The target is an Hpt domain-containing protein from Hyphomicrobiales.

Target sequence: MDESKFAERIARIRARFAAKLADKIQQTDAALPHMAGDGSDAVEAVATAYRQFHDVCGIGATVGFEATGRLARNLDAILVGPFRDHRGLAADELVKLKEALESLRIGARTEMQSKDSNRELAN

Starting minibinder: MSPEEAEEESEAVKKFKEKLLEIVASDIFDPEELADIIGELLGLEDLPLDEYFLEKLDKIVDKVAEAKEEGKSPDEIADVVLDEFEKMID

Predicted complex (target, then binder):
């Protein structure tokens, strides 16, 4: 395997991951009012968020965004029960999810700025 | 030109590359064995598995096994894995 081709491929995957994660965080934040209760809309909103952040947990750590992957596990842990039970979030679960989502937003931004070494803003 | 831009891969990326090379260079065709190795590659070993994620894993395993049976080169098989991995990001 060509070493420089692999490195370029991984760099592109990291950049795409960072951009898509920002979109997923924004989409989930906008969806928070719809995740509460017992309706089918709440069940689907929970399932969408669960699937998105379940992928982030695995992919983040694999491509070198370890702190981001760990922070995403907090969302996964909140969402897995409601997802498996086909239900929306209880009030306390929604509060915890809001807090975990904000922590992920901040921590991911911090990690990605430090590891993508100035390519997003300074360049 | 900074010498610090001289590449040192993170530990996780080195591990990912090593596992990818293991998959492409091996004579492993057994889907269950491939699923174990590819699952570890995708960071699944520490996560609760569910039907949704298992379906994604099964698709990657099937494409890798097919590429090996077709006699594709190691570089072609590596591209298959990376293509499917990139699709998981979307």

Every structure and binding outcome here is a prediction from a modeled interface, not a measurement.

## Step 1: L82Y + I89L

Binder L82 rests on target R9. Binder I89 lies against target R16, F17, K20 and I59, with a backbone hydrogen bond to K24. With both mutations applied, predicted binding is enhanced, and this becomes the baseline.

Y82 reaches target F6 and I13 as well as R9, while L89 keeps R16, F17 and I59. The ring plausibly covers more nonpolar surface, but neither mutation is tested alone.

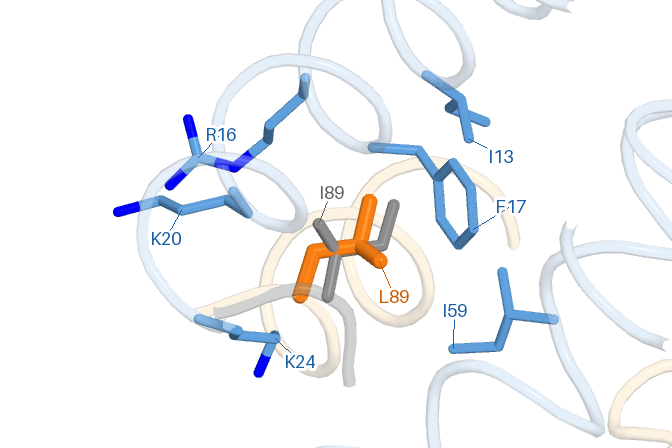
I89L near target R16, F17 and I59, with the old side chain gray, the new one orange and target residues blue. Only one of the repeated predictions is pictured each time, with dashes for its possible hydrogen bonds; some don't hold up in repeat predictions, and the text doesn't count them.

## Step 2: F53R + M88V

Binder F53 sits against target H54, and binder M88 against target I59. Versus the baseline, this variant is probably a far weaker binder.

No reliable complex emerges, so there are no new contacts to read. Trading a ring for a charge could hurt, as could shortening the side chain facing I59.

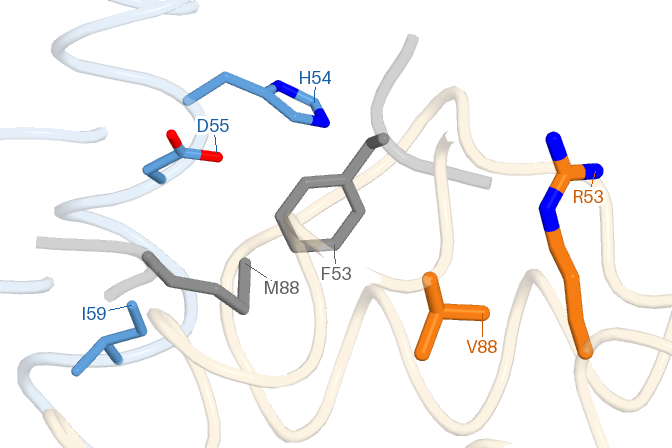
F53R + M88V overlaid on the baseline pose, near target H54, D55 and I59.

## Step 3: L44F

Binder L44 is a loop residue with no consistent target contact. Against the baseline, L44F wins on predicted affinity and is carried forward.

F44 has no consistent contact either, but binder P48 now meets target V80, and binder Y52 meets target D55. The ring may help indirectly by settling the loop.

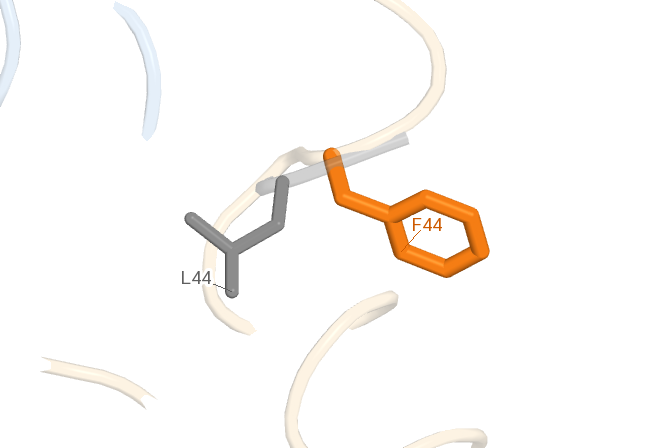
L44F, with no target residue close enough to draw.

## Step 4: K17R + Y52E

Binder K17 touches target F6 and forms a salt bridge with E3. Binder Y52 lies along target R51, H54 and D55, hydrogen bonding to D55. With this pair applied, predicted binding is sharply reduced.

The model cannot place the binder with confidence. Y52E is the likelier culprit, since it removes a ring and puts an acid near target D55, whereas K17R preserves the charge.

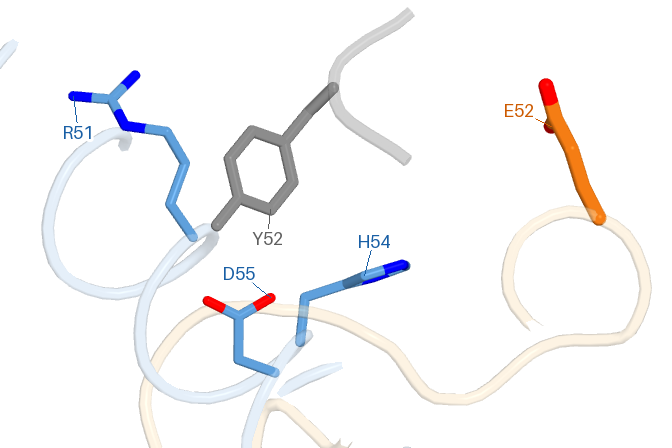
Y52E overlaid on the baseline pose, near target R51, H54 and D55.

## Step 5: E86D

Binder E86 pairs with target R9 and leans on I13 and R16. Versus the baseline, E86D is probably the weaker binder.

D86 forms a salt bridge and a backbone hydrogen bond with target R16, but loses R9 and I13. Aspartate is one carbon shorter and apparently cannot span the same patch.

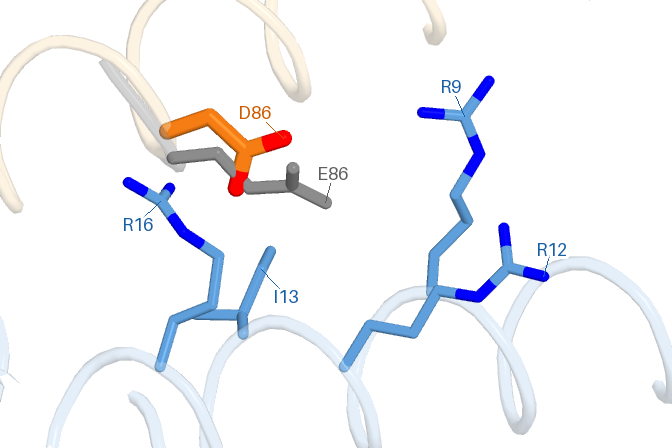
E86D near target R9, R12, I13 and R16.

## Step 6: V13I + L42F

Binder V13 contacts target F6, and binder L42 only grazes target G58. The variant roughly ties on predicted affinity, so the baseline stays.

I13 on the binder adds target V63, while F42 just brushes target G58, I59 and T62. Binder loop residues 46, 48 and 50 lose contacts, which may cancel the gain.

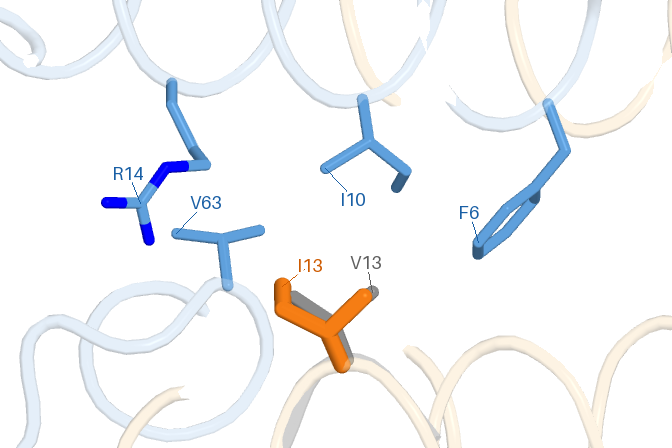
V13I near target F6, I10 and V63.

## Step 7: E8K + P31R

Binder E8 sits near the like-charged target E66, and binder P31 has no regular partner on the target. With both applied, predicted binding is about maintained, and the baseline is unchanged.

Neither new side chain makes a lasting contact. Removing the repulsion brings no visible benefit, perhaps because it is weak at an exposed edge.

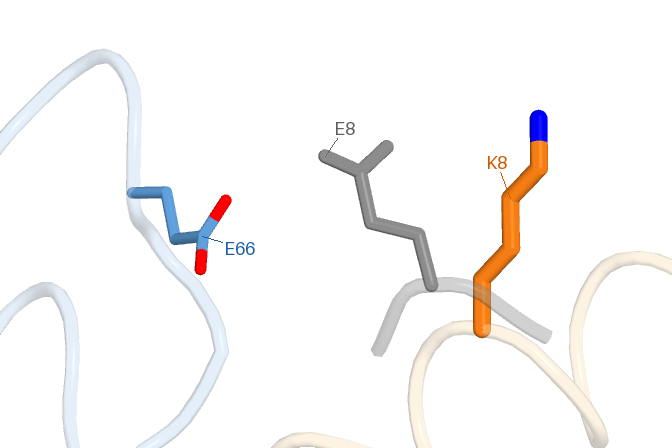
E8K near target E66.

## Step 8: P48I + L89F

Binder P48 touches target V80. Binder L89 contacts target R16, F17 and I59, with a backbone hydrogen bond to K24. Versus the baseline, this variant is probably much the weaker binder.

F89 adds target I13 and K20, and I48 makes backbone hydrogen bonds to target Y50 and H54, though binder D50 loses its hold on Y50. The contacts don't explain so large a drop. Losing proline's rigidity or crowding position 89 could contribute.

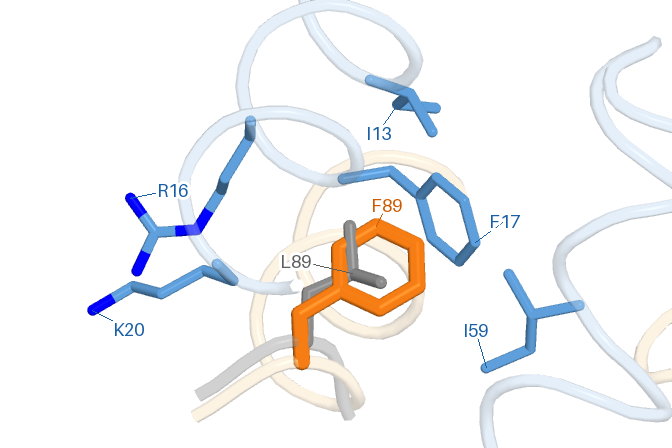
L89F near target I13, R16, F17, K20 and I59.

## Step 9: L47F + M88D

Binder L47 lies on target H54 and C57, and binder M88 on target I59. Against the baseline, the variant loses heavily on predicted affinity.

No dependable pose is found. Aspartate is a poor partner for the nonpolar I59 and could also be repelled by target D55, although the bulkier F47 may share the blame.

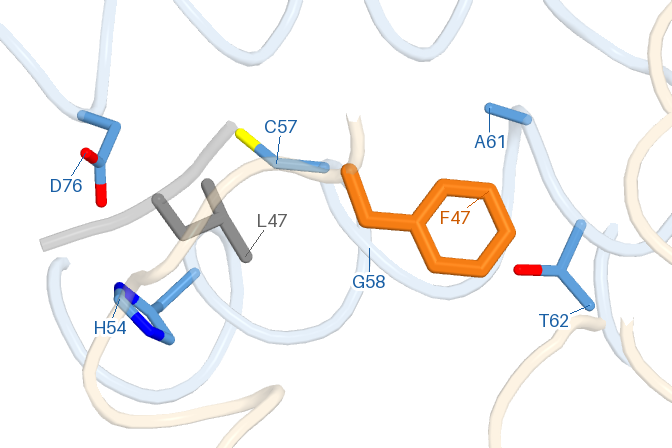
L47F overlaid on the baseline pose, near target H54, C57 and G58.

## Step 10: M88K + L89I

Binder M88 and L89 both touch target I59, and L89 also meets R16 and F17. With these mutations applied, predicted binding falls steeply.

The placement is again uncertain. The starting design docks with isoleucine at 89, so suspicion falls on bringing lysine's charge up against target I59.

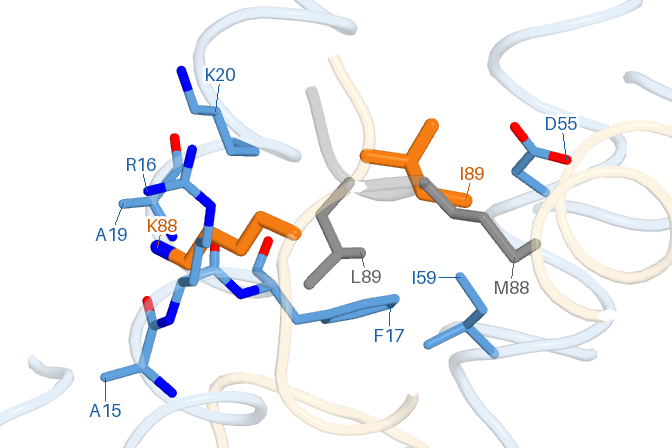
M88K + L89I overlaid on the baseline pose, near target R16, F17, D55 and I59.

## Step 11: Y52W

Binder Y52 covers target R51, H54 and D55, with a hydrogen bond to D55. Versus the baseline, Y52W is probably the weaker binder.

W52 keeps only R51. The larger ring lacks the hydroxyl and seems to fit this polar surface less well.

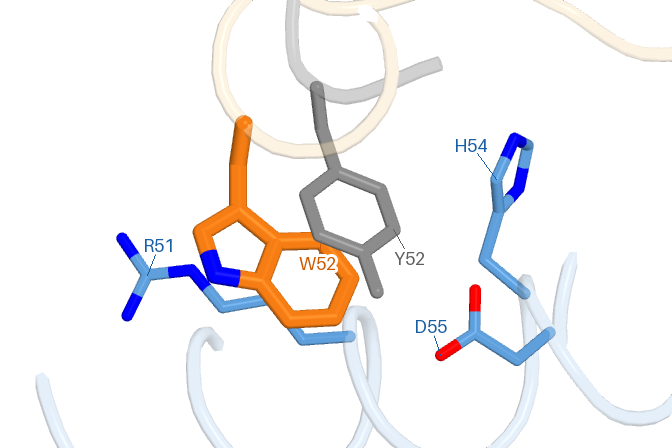
Y52W near target R51, H54 and D55.

## Step 12: D46W + L89E

Binder D46 touches target R73, and binder L89 sits against target R16, F17 and I59. Against the baseline, this variant loses by a wide margin on predicted affinity.

The model settles on no convincing complex. Despite the nearby R16, glutamate probably suits F17 and I59 poorly, and a bulky W46 could also disturb the loop.

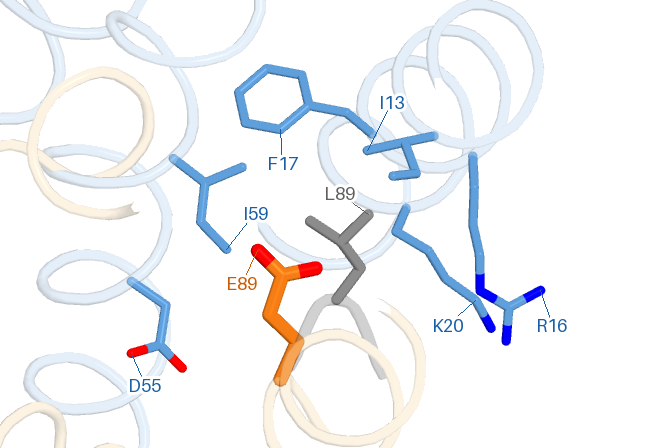
L89E overlaid on the baseline pose, near target R16, F17, K20 and I59.

## Step 13: Y52D + L89W

Binder Y52 contacts target R51, H54 and D55, while binder L89 contacts target R16, F17 and I59. With both replaced, predicted binding is greatly reduced.

There is no trustworthy pose to inspect. As in step 4, an acid at 52 accompanies the drop, but tryptophan may also be too big for 89.

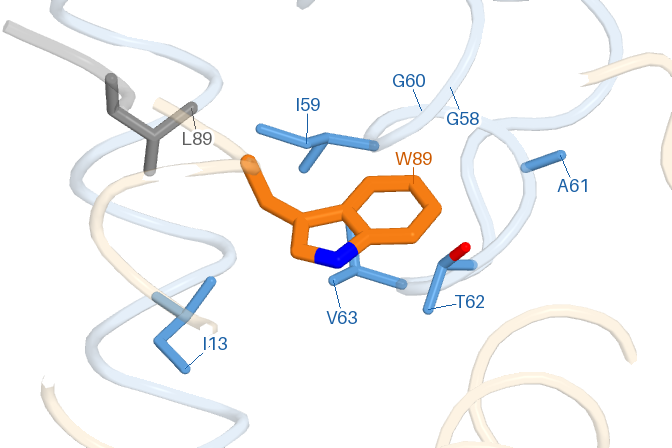
L89W overlaid on the baseline pose, near target I13, I59 and T62.

## Step 14: L42H

Binder L42 makes only glancing contact with target G58. Versus the baseline, L42H is probably a far weaker binder.

The binder no longer docks reliably, which that faint contact doesn't explain. Since phenylalanine is tolerated in step 6, polarity seems a likelier problem than size, possibly for the binder's own core.

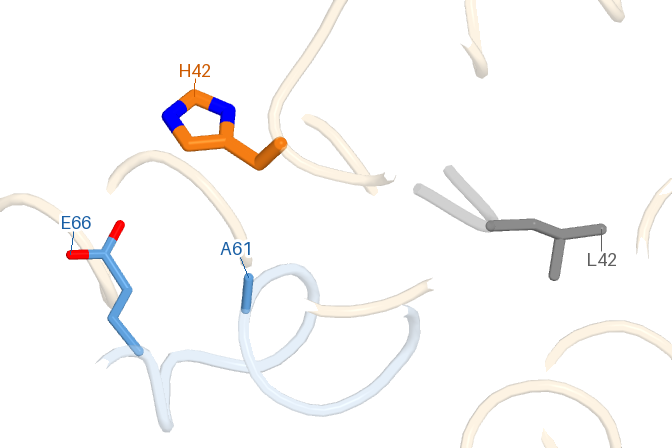
L42H overlaid on the baseline pose, near target A61 and E66.

## Step 15: V13I + M88F

Binder V13 touches target F6, and binder M88 touches target I59. The variant wins on predicted affinity and becomes the baseline.

Binder I13 now spans target F6, I10 and V63, and F88 stays on target I59. Binder F53 also picks up target R51 and D55. Fuller nonpolar packing is a plausible reason. V13I only ties in step 6, which hints at a role for F88, but its partner there differs.

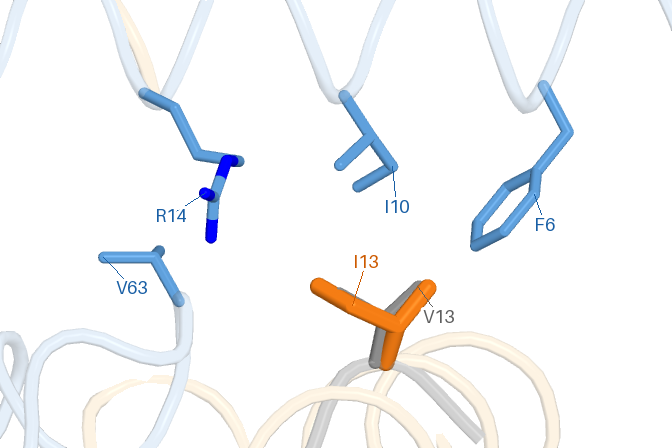
V13I near target F6, I10, R14 and V63.

## Step 16: K17R + V24A + L42F

Binder K17 contacts target M1 and F6 and pairs with E3. Binder V24 has no persistent target contact, and L42 shares a backbone hydrogen bond with target I59. With all three applied, predicted binding is enhanced, so they are kept.

Binder R17 retains lysine's contacts, and A24 still makes none. F42 keeps the hydrogen bond and adds packing against target I59, which may account for the gain, though no mutation is isolated. Arginine being tolerated here strengthens the case against Y52E in step 4.

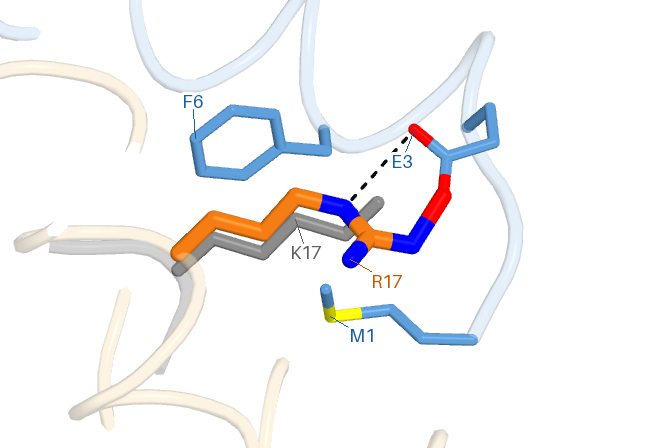
K17R near target M1, E3 and F6.

## What the predictions favor

The best design comes from step 16 and is predicted to bind far better than the start. It carries V13I + K17R + V24A + L42F + L44F + L82Y + M88F + I89L.

Final sequence: MSPEEAEEESEAIKKFREKLLEIAASDIFDPEELADIIGELFGFEDLPLDEYFLEKLDKIVDKVAEAKEEGKSPDEIADVVYDEFEKFLD

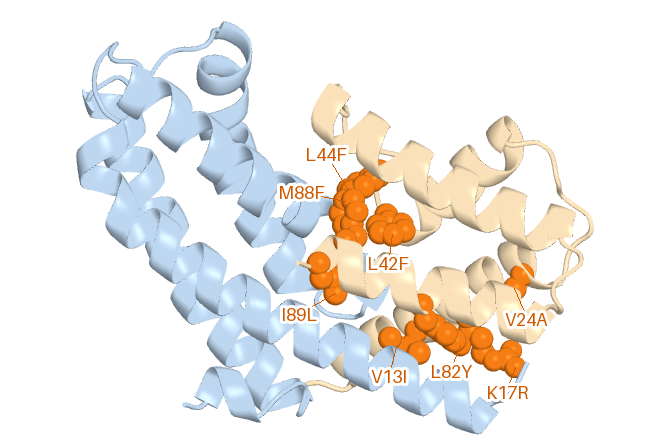
The final complex, with the target pale blue, the binder pale orange and the changed side chains as orange spheres.

The predictions favor nonpolar coverage of two neighboring patches. Binder I13, F16, L20 and the aromatic Y82 gather around target F6. Binder F42, F85, F88 and L89 surround target I59, with methionine also workable at 88 and isoleucine at 89. Binder L47, Y52 and F53 cover the stretch from target R51 to C57. Phenylalanine is preferred to leucine at binder 44, and in the final model it reaches target D55 and G58.

Complementary charges line the edges. Binder D79, D83, E86 and D90 face target K5, R9, R12, R16 and K20, with glutamate preferred to aspartate at 86. Binder R17 pairs with target E3, and binder E9 with target R14.

The single mutations argue against histidine at binder 42, tryptophan at 52 and aspartate at 86. With less certainty, because they come from paired mutations, the predictions also disfavor acids at 52, charges at 53, 88 or 89, valine at 88 and large rings at 89.